# Changing a minibinder against a bacterial polyhydroxyalkanoic acid system protein

Target, polyhydroxyalkanoic acid system protein: MSHSFKIAIEEELSSVLEEVESAIVKNGGEFKGDTNKGKFAGKTIMGKIKGEYTCLSDDEVEITITKKPLVAAKSKIESAIREYFS

Starting binder: SPSPAERAAAFRQRSLAKALVRSARERVRRRGIDDPEIARILDEMFETLRLLRKVILFEDDAREFAERVASYMAQLHALGARLMALVREYQ

This is the structural model for those sequences.
């Protein structure tokens, strides 16, 4: 079951996405997308997380988690992502 | 010494790992799984997270910081893989 949430972006969107891409790839993940939409996959200690994003505006991104480890709660994953942007 | 950005990145890695270990413990409890090996692995993961926190806060040698963070994260990955293999047997 997928899980979607929105995050406000306070910096330039292209710069934020480049930082996110770099962080994901450095940790053995995959990232494909642009300033409109994209897909990402990351490795965690409990398995893979996969997701998609859609840029609703220059200041807002909707993130959808499409795959998560069995033991991972959707709310915990969302909280971790939100902490990254705070 | 490690930069503030390096410490922040390690802190975020640990925060996600801790959240995942807590989720796994809660799922094990809710499913009524009473398996000593699962309990032992969870205990080891929490201890590893505790030791990692100390490195993130107090290690001032940049090379040692990077090496110890990587080592603890590798240990968490190994323990997590073992944990997930065991938990899957209860599906």
């Amino acid at each position: 079951m997928s899980h979607s949430f929105k995050i406000a972006i306070e910096e330039e969107l292209s710069s934020v996405l480049e930082e996110v891409e770099s962080a994901i790839v450095k940790n053995g993940g995959e990232f494909k997308g642009d300033t409109n939409k994209g897909k990402f996959a990351g490795k965690t200690i409990m398995g893979k997380i996969k997701g998609e994003y859609t840029c609703l505006s220059d200041d807002e991104v909707e993130i959808t988690i499409t795959k998560k480890p069995l033991v991972a709660a959707k709310s915990k994953i969302e909280s971790a992502i939100r902490e990254y942007f705070s | 010494s490690p930069s503030p950005a390096e410490r922040a990145a390690a802190f975020r890695q640990r925060s996600l790992a801790k959240a995942l270990v807590r989720s796994a413990r809660e799922r094990v409890r809710r499913r009524g799984i009473d398996d000593p090996e699962i309990a032992r692995i969870l205990d080891e993961m929490f201890e590893t997270l505790r030791l990692l926190r100390k490195v993130i806060l107090f290690e001032d040698d940049a090379r040692e910081f990077a090496e110890r963070v990587a080592s603890y994260m590798a240990q968490l990955h190994a323990l997590g893989a073992r944990l997930m293999a065991l938990v899957r047997e209860y599906q």

Every structure and outcome here comes from computation, not from an experiment.

## Q13E/A19V/M45R

Relative to the starting design, our first reference, Q13E/A19V/M45R is predicted to reduce affinity sharply. In the reference, binder Gln13 grazes target Asn27, Ala19 rests on target Lys76, and Met45 lies against target Met46. The mutant has no reliable pose. Arginine may suit that nonpolar methionine poorly, but the three changes cannot be separated.

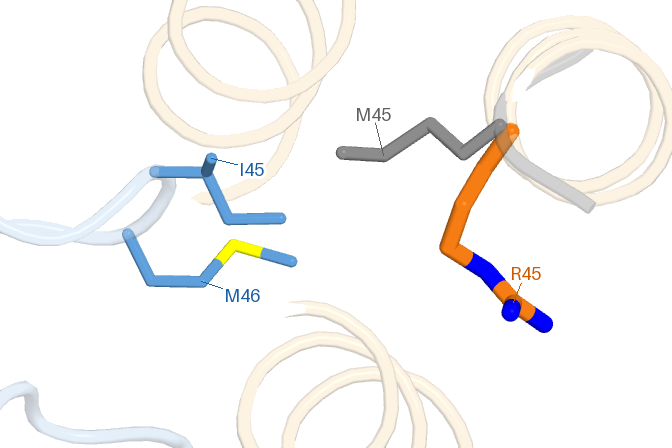
M45R near target Ile45 and Met46, overlaid on the earlier pose, with the old side chain gray, the new one orange and target residues blue. The close-ups each come from a single predicted structure, whose polar contacts are dashed; a bond that most other predictions lack is treated as absent in the text.

## R27Y

Engineered into the reference, R27Y greatly tightens predicted binding. Both side chains, on binder helix 1, lie against target Leu70 and Val71, but an aromatic ring probably covers this hydrophobic loop better than charged, flexible arginine. Binder Ser23 also gains a hydrogen bond to the backbone of target Val71, and binder Leu20 reaches target Ile45, although binder Arg22 now sits near the like charge of target Lys76. This mutant becomes the reference.

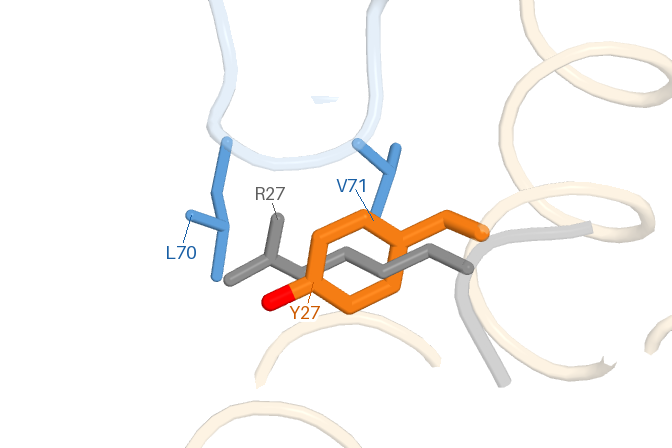
R27Y with target Leu70 and Val71.

## R22E/L57Q/F58L

The model suggests that R22E/L57Q/F58L leaves affinity higher than before. Where binder Arg22 faced target Lys76 with a like charge, Glu22 forms a salt bridge, and binder Ser23 now leans on the same lysine. Positions 57 and 58, on helix 2, make no lasting target contact. The charge reversal is the likeliest cause, though it is not tested alone. All three changes enter the reference.

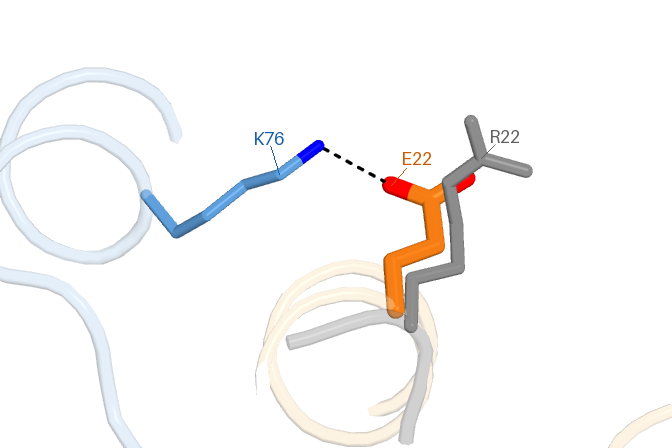
R22E with target Lys76.

## A17G

For the modelled complex, A17G is an affinity-neutral change. Losing its methyl group, binder position 17 only brushes target Ile45, and binder Ser23 leaves target Lys76. New contacts from binder Val21 to target Met46 and binder Met45 to target Ile45 may compensate. The reference keeps alanine.

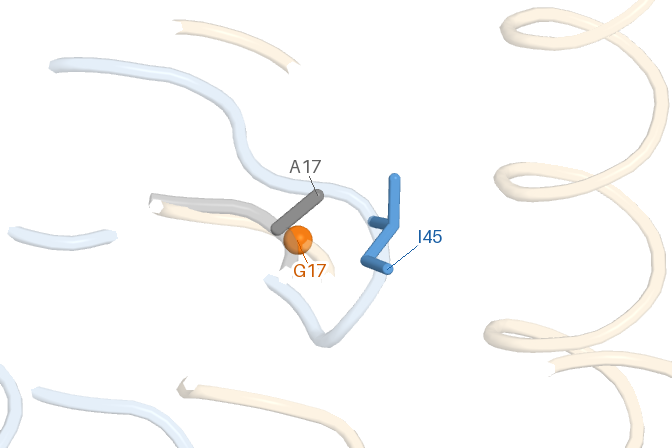
A17G with target Ile45.

## L16V/V21K/M84L

Introducing L16V/V21K/M84L greatly loosens predicted binding, and no dependable pose remains. In the reference, binder Leu16 skims target Thr44 and Ala80, Val21 skims target Ile45 and Met46, and Met84 on helix 3 sits against target Met46 and Val71. Lysine beside a hydrophobic patch is a plausible culprit, but either other change could contribute.

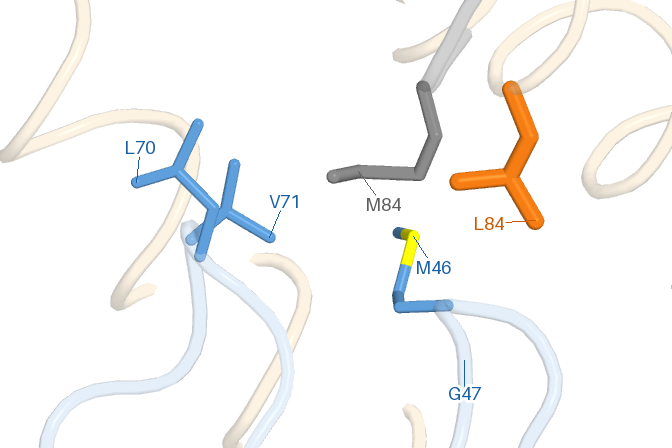
M84L overlaid on the earlier pose, with target Met46, Gly47, Leu70 and Val71.

## E22R/Y27R/Q57L

The model puts affinity far lower after E22R/Y27R/Q57L, which restores three starting residues. Binder Arg22 trades the salt bridge to target Lys76 for like-charge proximity. Arg27 still reaches target Leu70 and Val71, but binder Ser23 loses its hydrogen bonds to the backbone of target Val71 and Ala73, and binder Arg12 leaves target Tyr84. Position 57 remains out of contact. The result mirrors the earlier gains.

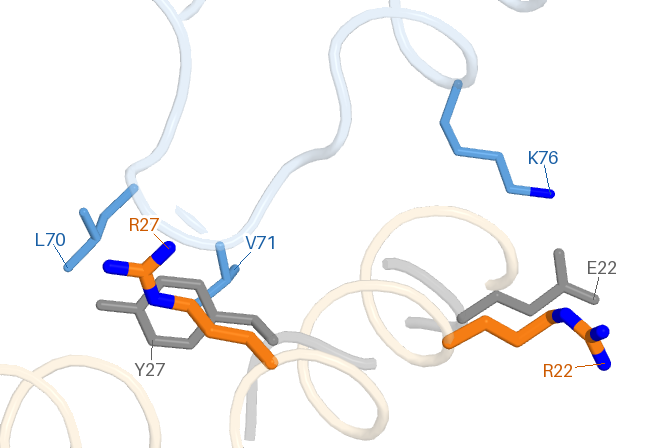
Y27R and E22R with target Leu70, Val71 and Lys76.

## L49A

L49A is predicted to be affinity-neutral. Neither residue at this helix 2 position holds a target contact, which probably explains the tolerance. Elsewhere, binder Met45 gains target Ile45 while binder Ser23 loses target Lys76. The reference is unchanged.

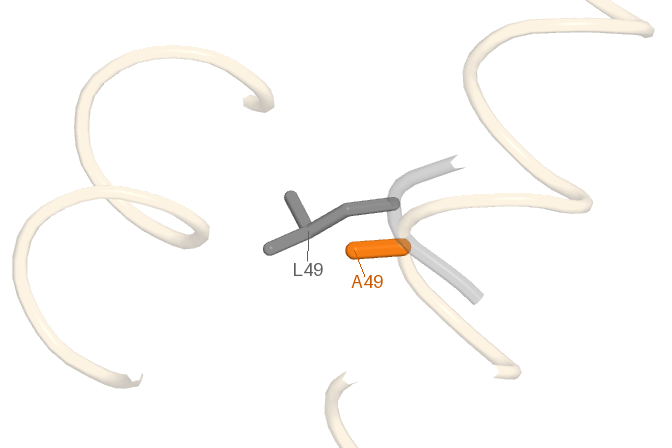
L49A, with no target residue close enough to draw.

## A17V/V21K/Q91M

Built into the reference, A17V/V21K/Q91M severely weakens predicted binding. Binder Ala17 had rested on target Ile45, Val21 beside Ile45 and Met46, and the terminal Gln91 on target Leu70. The mutant cannot be placed with confidence. Lys21 again accompanies a large loss, although valine might also crowd position 17.

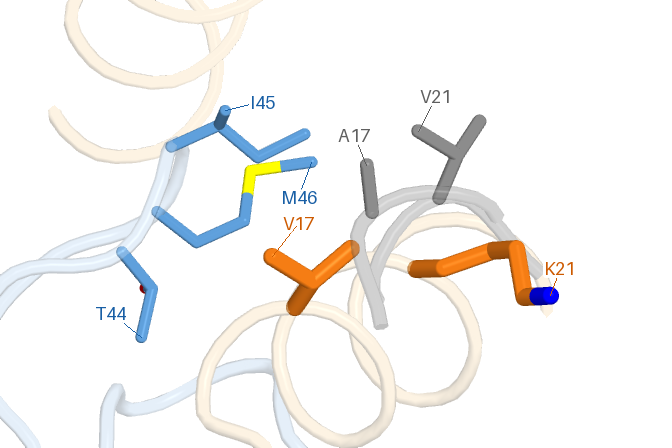
A17V and V21K overlaid on the earlier pose, with target Thr44, Ile45 and Met46.

## F11I/A17M/L76Y

The model suggests that F11I/A17M/L76Y leaves affinity much lower, with no trustworthy pose. In the reference, binder Phe11 lies on target Glu83, while binder Ala17 and Leu76 both meet target Ile45. Enlarging two side chains around one isoleucine may overfill the space.

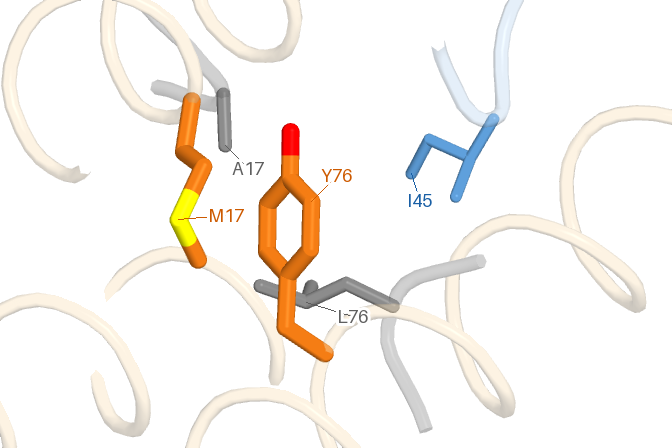
L76Y and A17M with target Ile45.

## Q13R

In the modelled complex, Q13R is affinity-neutral. Binder Gln13 only grazes target Asn27, whereas the longer arginine lies against it and forms a hydrogen bond. An added contact need not bring a gain, perhaps because water competes for the same polar groups. The reference retains glutamine.

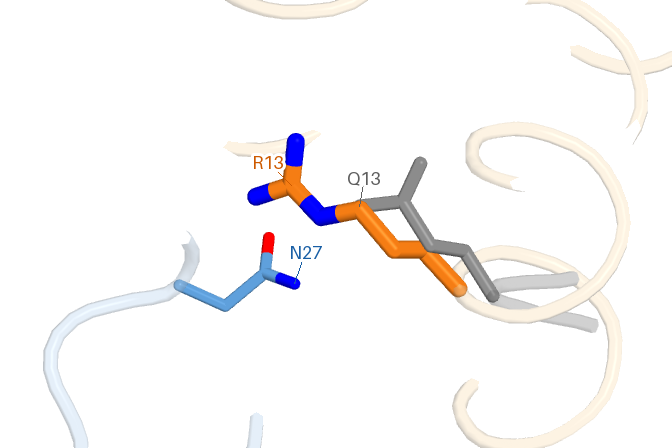
Q13R with target Asn27.

## A8L/F11K

Engineered into the reference, A8L/F11K tightens predicted binding. Binder Phe11 had rested on target Glu83, but Lys11 makes no persistent target contact, and neither does position 8, before or after. Lysine could suit an acidic neighborhood, yet the contacts do not explain the gain. Both changes join the reference.

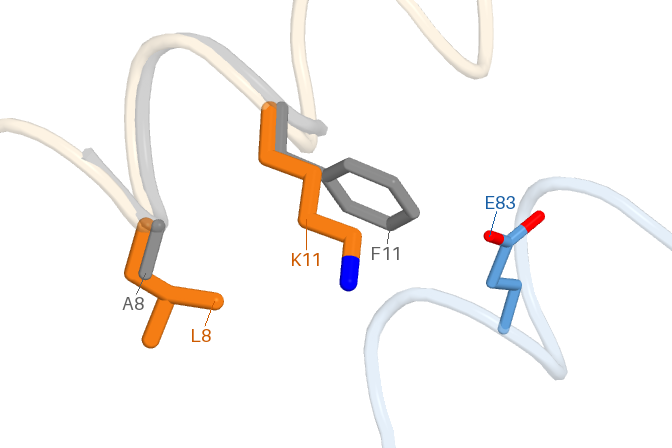
F11K and A8L with target Glu83.

## A17M/L20F

According to the model, A17M/L20F leaves affinity far below that of the reference. Binder Leu20 nestles among target Thr44, Ile45, Met46 and Ala72. Phe20 keeps Thr44 and Ala72 and reaches Pro69, but loses Ile45 and Met46. Binder Met17 still meets target Ile45, while binder Leu76 loses it and binder Arg12 loses its salt bridge to target Glu19. The extra bulk probably disturbs a close fit.

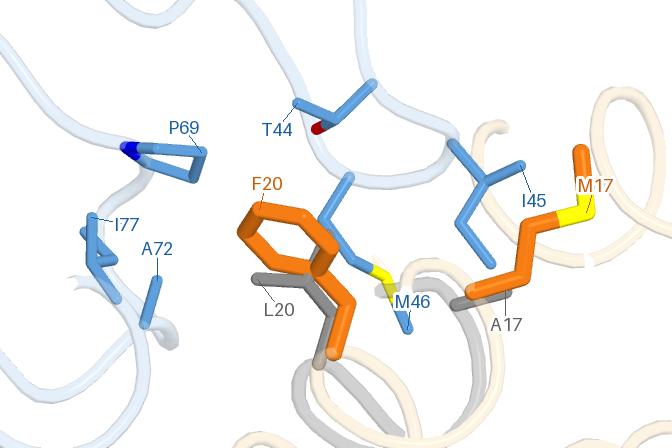
L20F and A17M with target Thr44, Ile45, Met46, Pro69, Ala72 and Ile77.

## L16F/S23D/A24D

L16F/S23D/A24D is predicted to be strongly affinity-reducing. Binder Phe16 engages target Thr44 and Ala80 more fully than leucine does. However, Asp23 keeps the hydrogen bond to the target backbone at Ala73 but not at Val71, and position 24 shifts from target Val71 to Met46. Binder Ser15, Glu22 and Tyr27 lose target Glu83, Lys76 and Leu70, respectively. Two carboxylates against a largely nonpolar surface are probably costly.

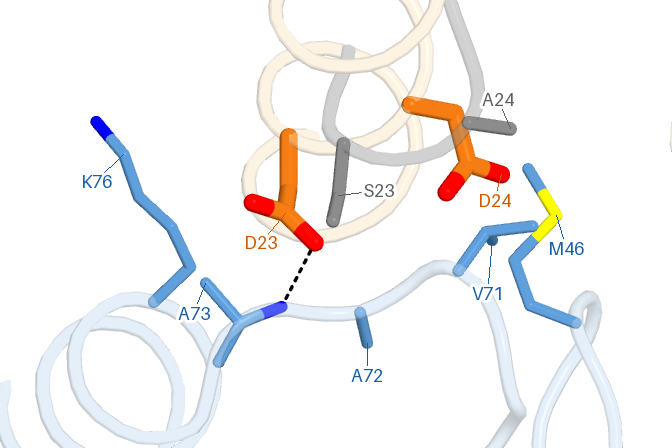
S23D and A24D with target Met46, Val71, Ala72, Ala73 and Lys76.

## Q13I/L16A/E22D

Introducing Q13I/L16A/E22D markedly loosens predicted binding. Binder Ile13 cannot make the hydrogen bond that Gln13 forms with target Asn27 in the current reference, and Ala16 gives up leucine's light contact with target Thr44 and Ala80. Asp22 keeps the charge but seems too short to bridge to target Lys76. Binder Arg12 and Ala17 also lose target Glu19 and Ile45, so the cost may be shared.

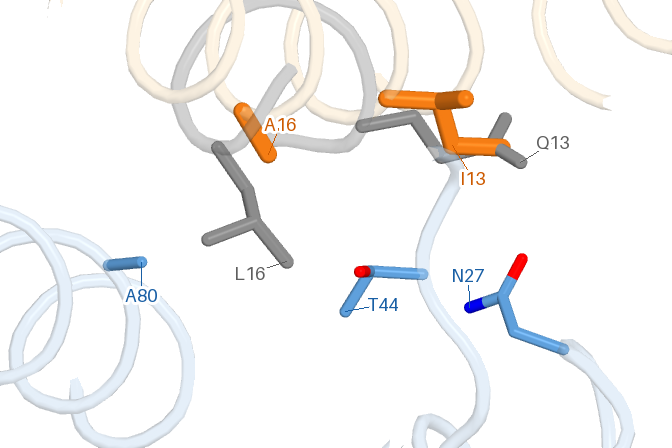
Q13I and L16A with target Asn27, Thr44 and Ala80.

## L20Y/V87Q

The model suggests that L20Y/V87Q leaves affinity much lower, and finds no convincing pose. Tyrosine replaces the binder leucine held among target Thr44, Ile45, Met46 and Ala72, while polar glutamine replaces a valine skirting target Leu70 and Val71. As with phenylalanine, a ring may not fit at position 20, though neither is tested alone.

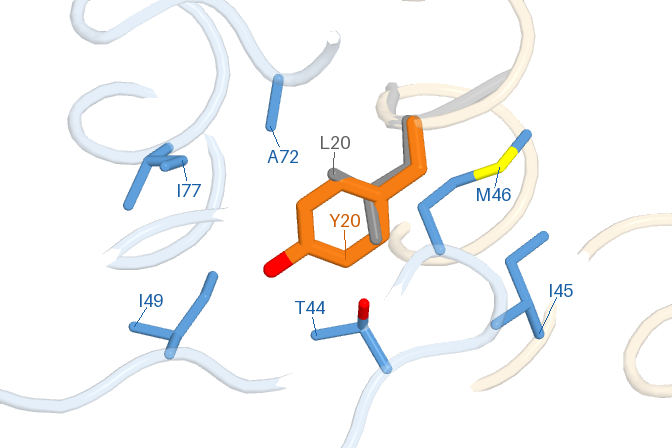
L20Y with target Thr44, Ile45, Met46, Ile49, Ala72 and Ile77.

## V21A/Y27I

For the modelled complex, V21A/Y27I reduces affinity substantially. Binder Ala21 still brushes target Met46 but no longer Ile45. Binder Ile27 keeps target Val71 and loses Leu70, suggesting that hydrophobicity without tyrosine's reach is not enough.

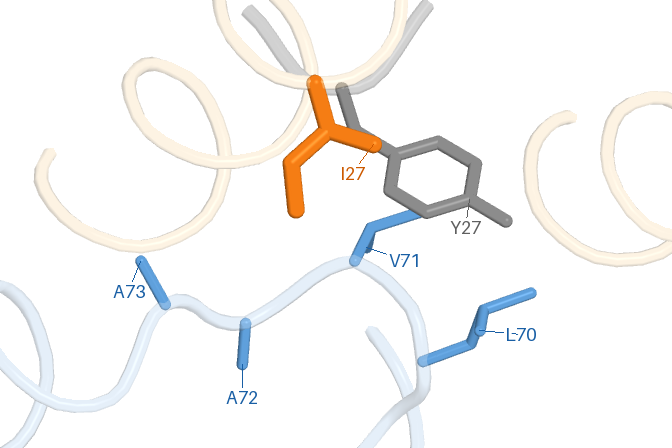
Y27I with target Leu70, Val71, Ala72 and Ala73.

## L16Y/G80N

Engineered into the reference, L16Y/G80N greatly loosens predicted binding, leaving the pose uncertain. Binder Leu16 had lightly touched target Thr44 and Ala80, and binder Gly80 on helix 3 had lain close to target Ile45 and Met46. A glycine so near the target may leave no room for a side chain, and tyrosine adds bulk too.

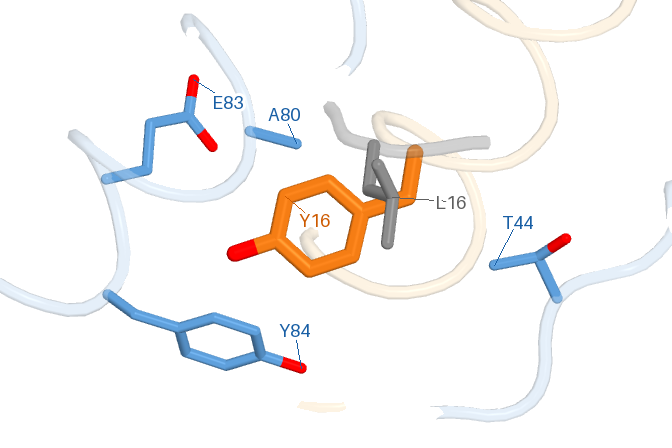
L16Y with target Thr44, Ala80, Glu83 and Tyr84.

## A24V

The model puts affinity far lower with A24V. Binder Val24 keeps alanine's contact with target Val71 and adds Met46. Binder Arg12 even gains hydrogen bonds to the target backbone at Glu83 and Ser86. But binder Ser23 loses its bond to the backbone of target Val71, and binder Tyr27 loses target Leu70. This lone change suggests that two extra methyl groups wedge helix 1 away from the target loop.

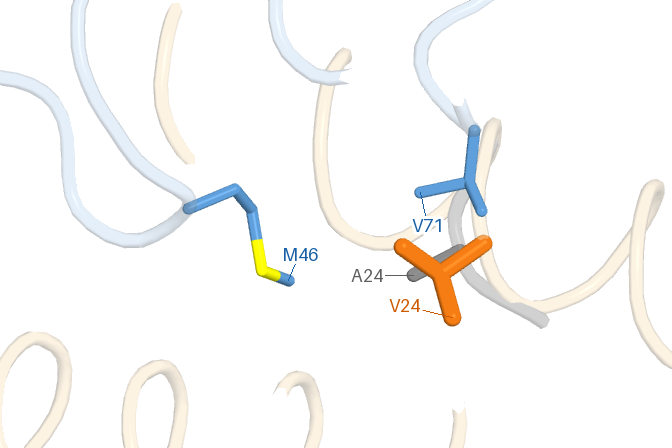
A24V with target Met46 and Val71.

## Q13S/Y27Q/L76I

Q13S/Y27Q/L76I is predicted to lower affinity steeply. Binder Ser13 loses the hydrogen bond to target Asn27, and binder Gln27 holds target Val71 but not Leu70. Binder Ile76 preserves the contact with target Ile45, while binder Arg12 loses its bridge to target Glu19. Once more, replacing tyrosine accompanies a large loss.

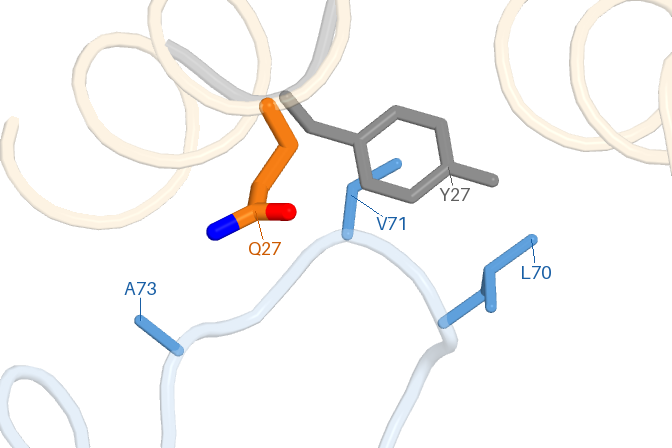
Y27Q with target Leu70, Val71 and Ala73.

## What this target wants from a binder

The best design carries A8L/F11K/R22E/R27Y/L57Q/F58L. Its interface is modelled with confidence, and its predicted binding is far stronger than at the start.

Final binder: SPSPAERLAAKRQRSLAKALVESAREYVRRRGIDDPEIARILDEMFETLRLLRKVIQLEDDAREFAERVASYMAQLHALGARLMALVREYQ

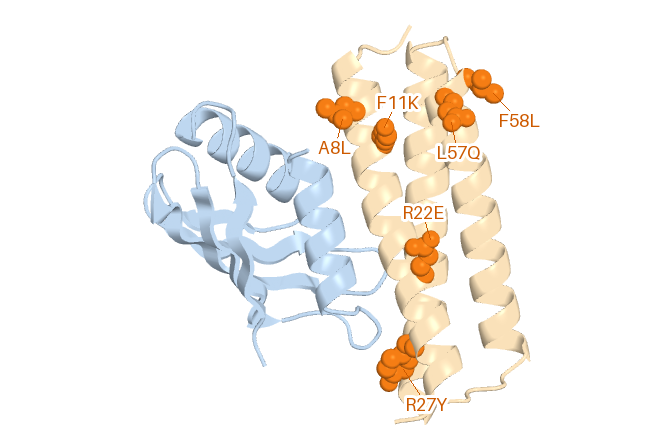
The final complex, with the target pale blue, the binder pale orange and side chains that differ from the start as orange spheres.

The predictions favor close, mostly hydrophobic coverage of two target loops, Thr44 to Met46 and Leu70 to Ala73. Binder Leu20 spans both, supported by Ala17, Met45, Leu76, His77, Leu83 and Met84. The clearest preferences, each shown by a single change, are tyrosine over arginine at binder position 27 and alanine over valine at 24. Both go with binder Ser23 hydrogen-bonding to the backbone of target Val71.

Among polar contacts, the predictions favor binder Glu22 opposite target Lys76. Binder Arg12, Gln13 and Ser15 pair with target Glu19, Asn27 and Glu83, respectively, although position 13 accepts arginine equally well.

The predictions argue against extra bulk at binder position 24 and, less certainly because those changes come in groups, at 17, 20, 76 and 80. With the same caution, avoid charges at 21, 23, 24 and 45, and a shorter or positive side chain at 22.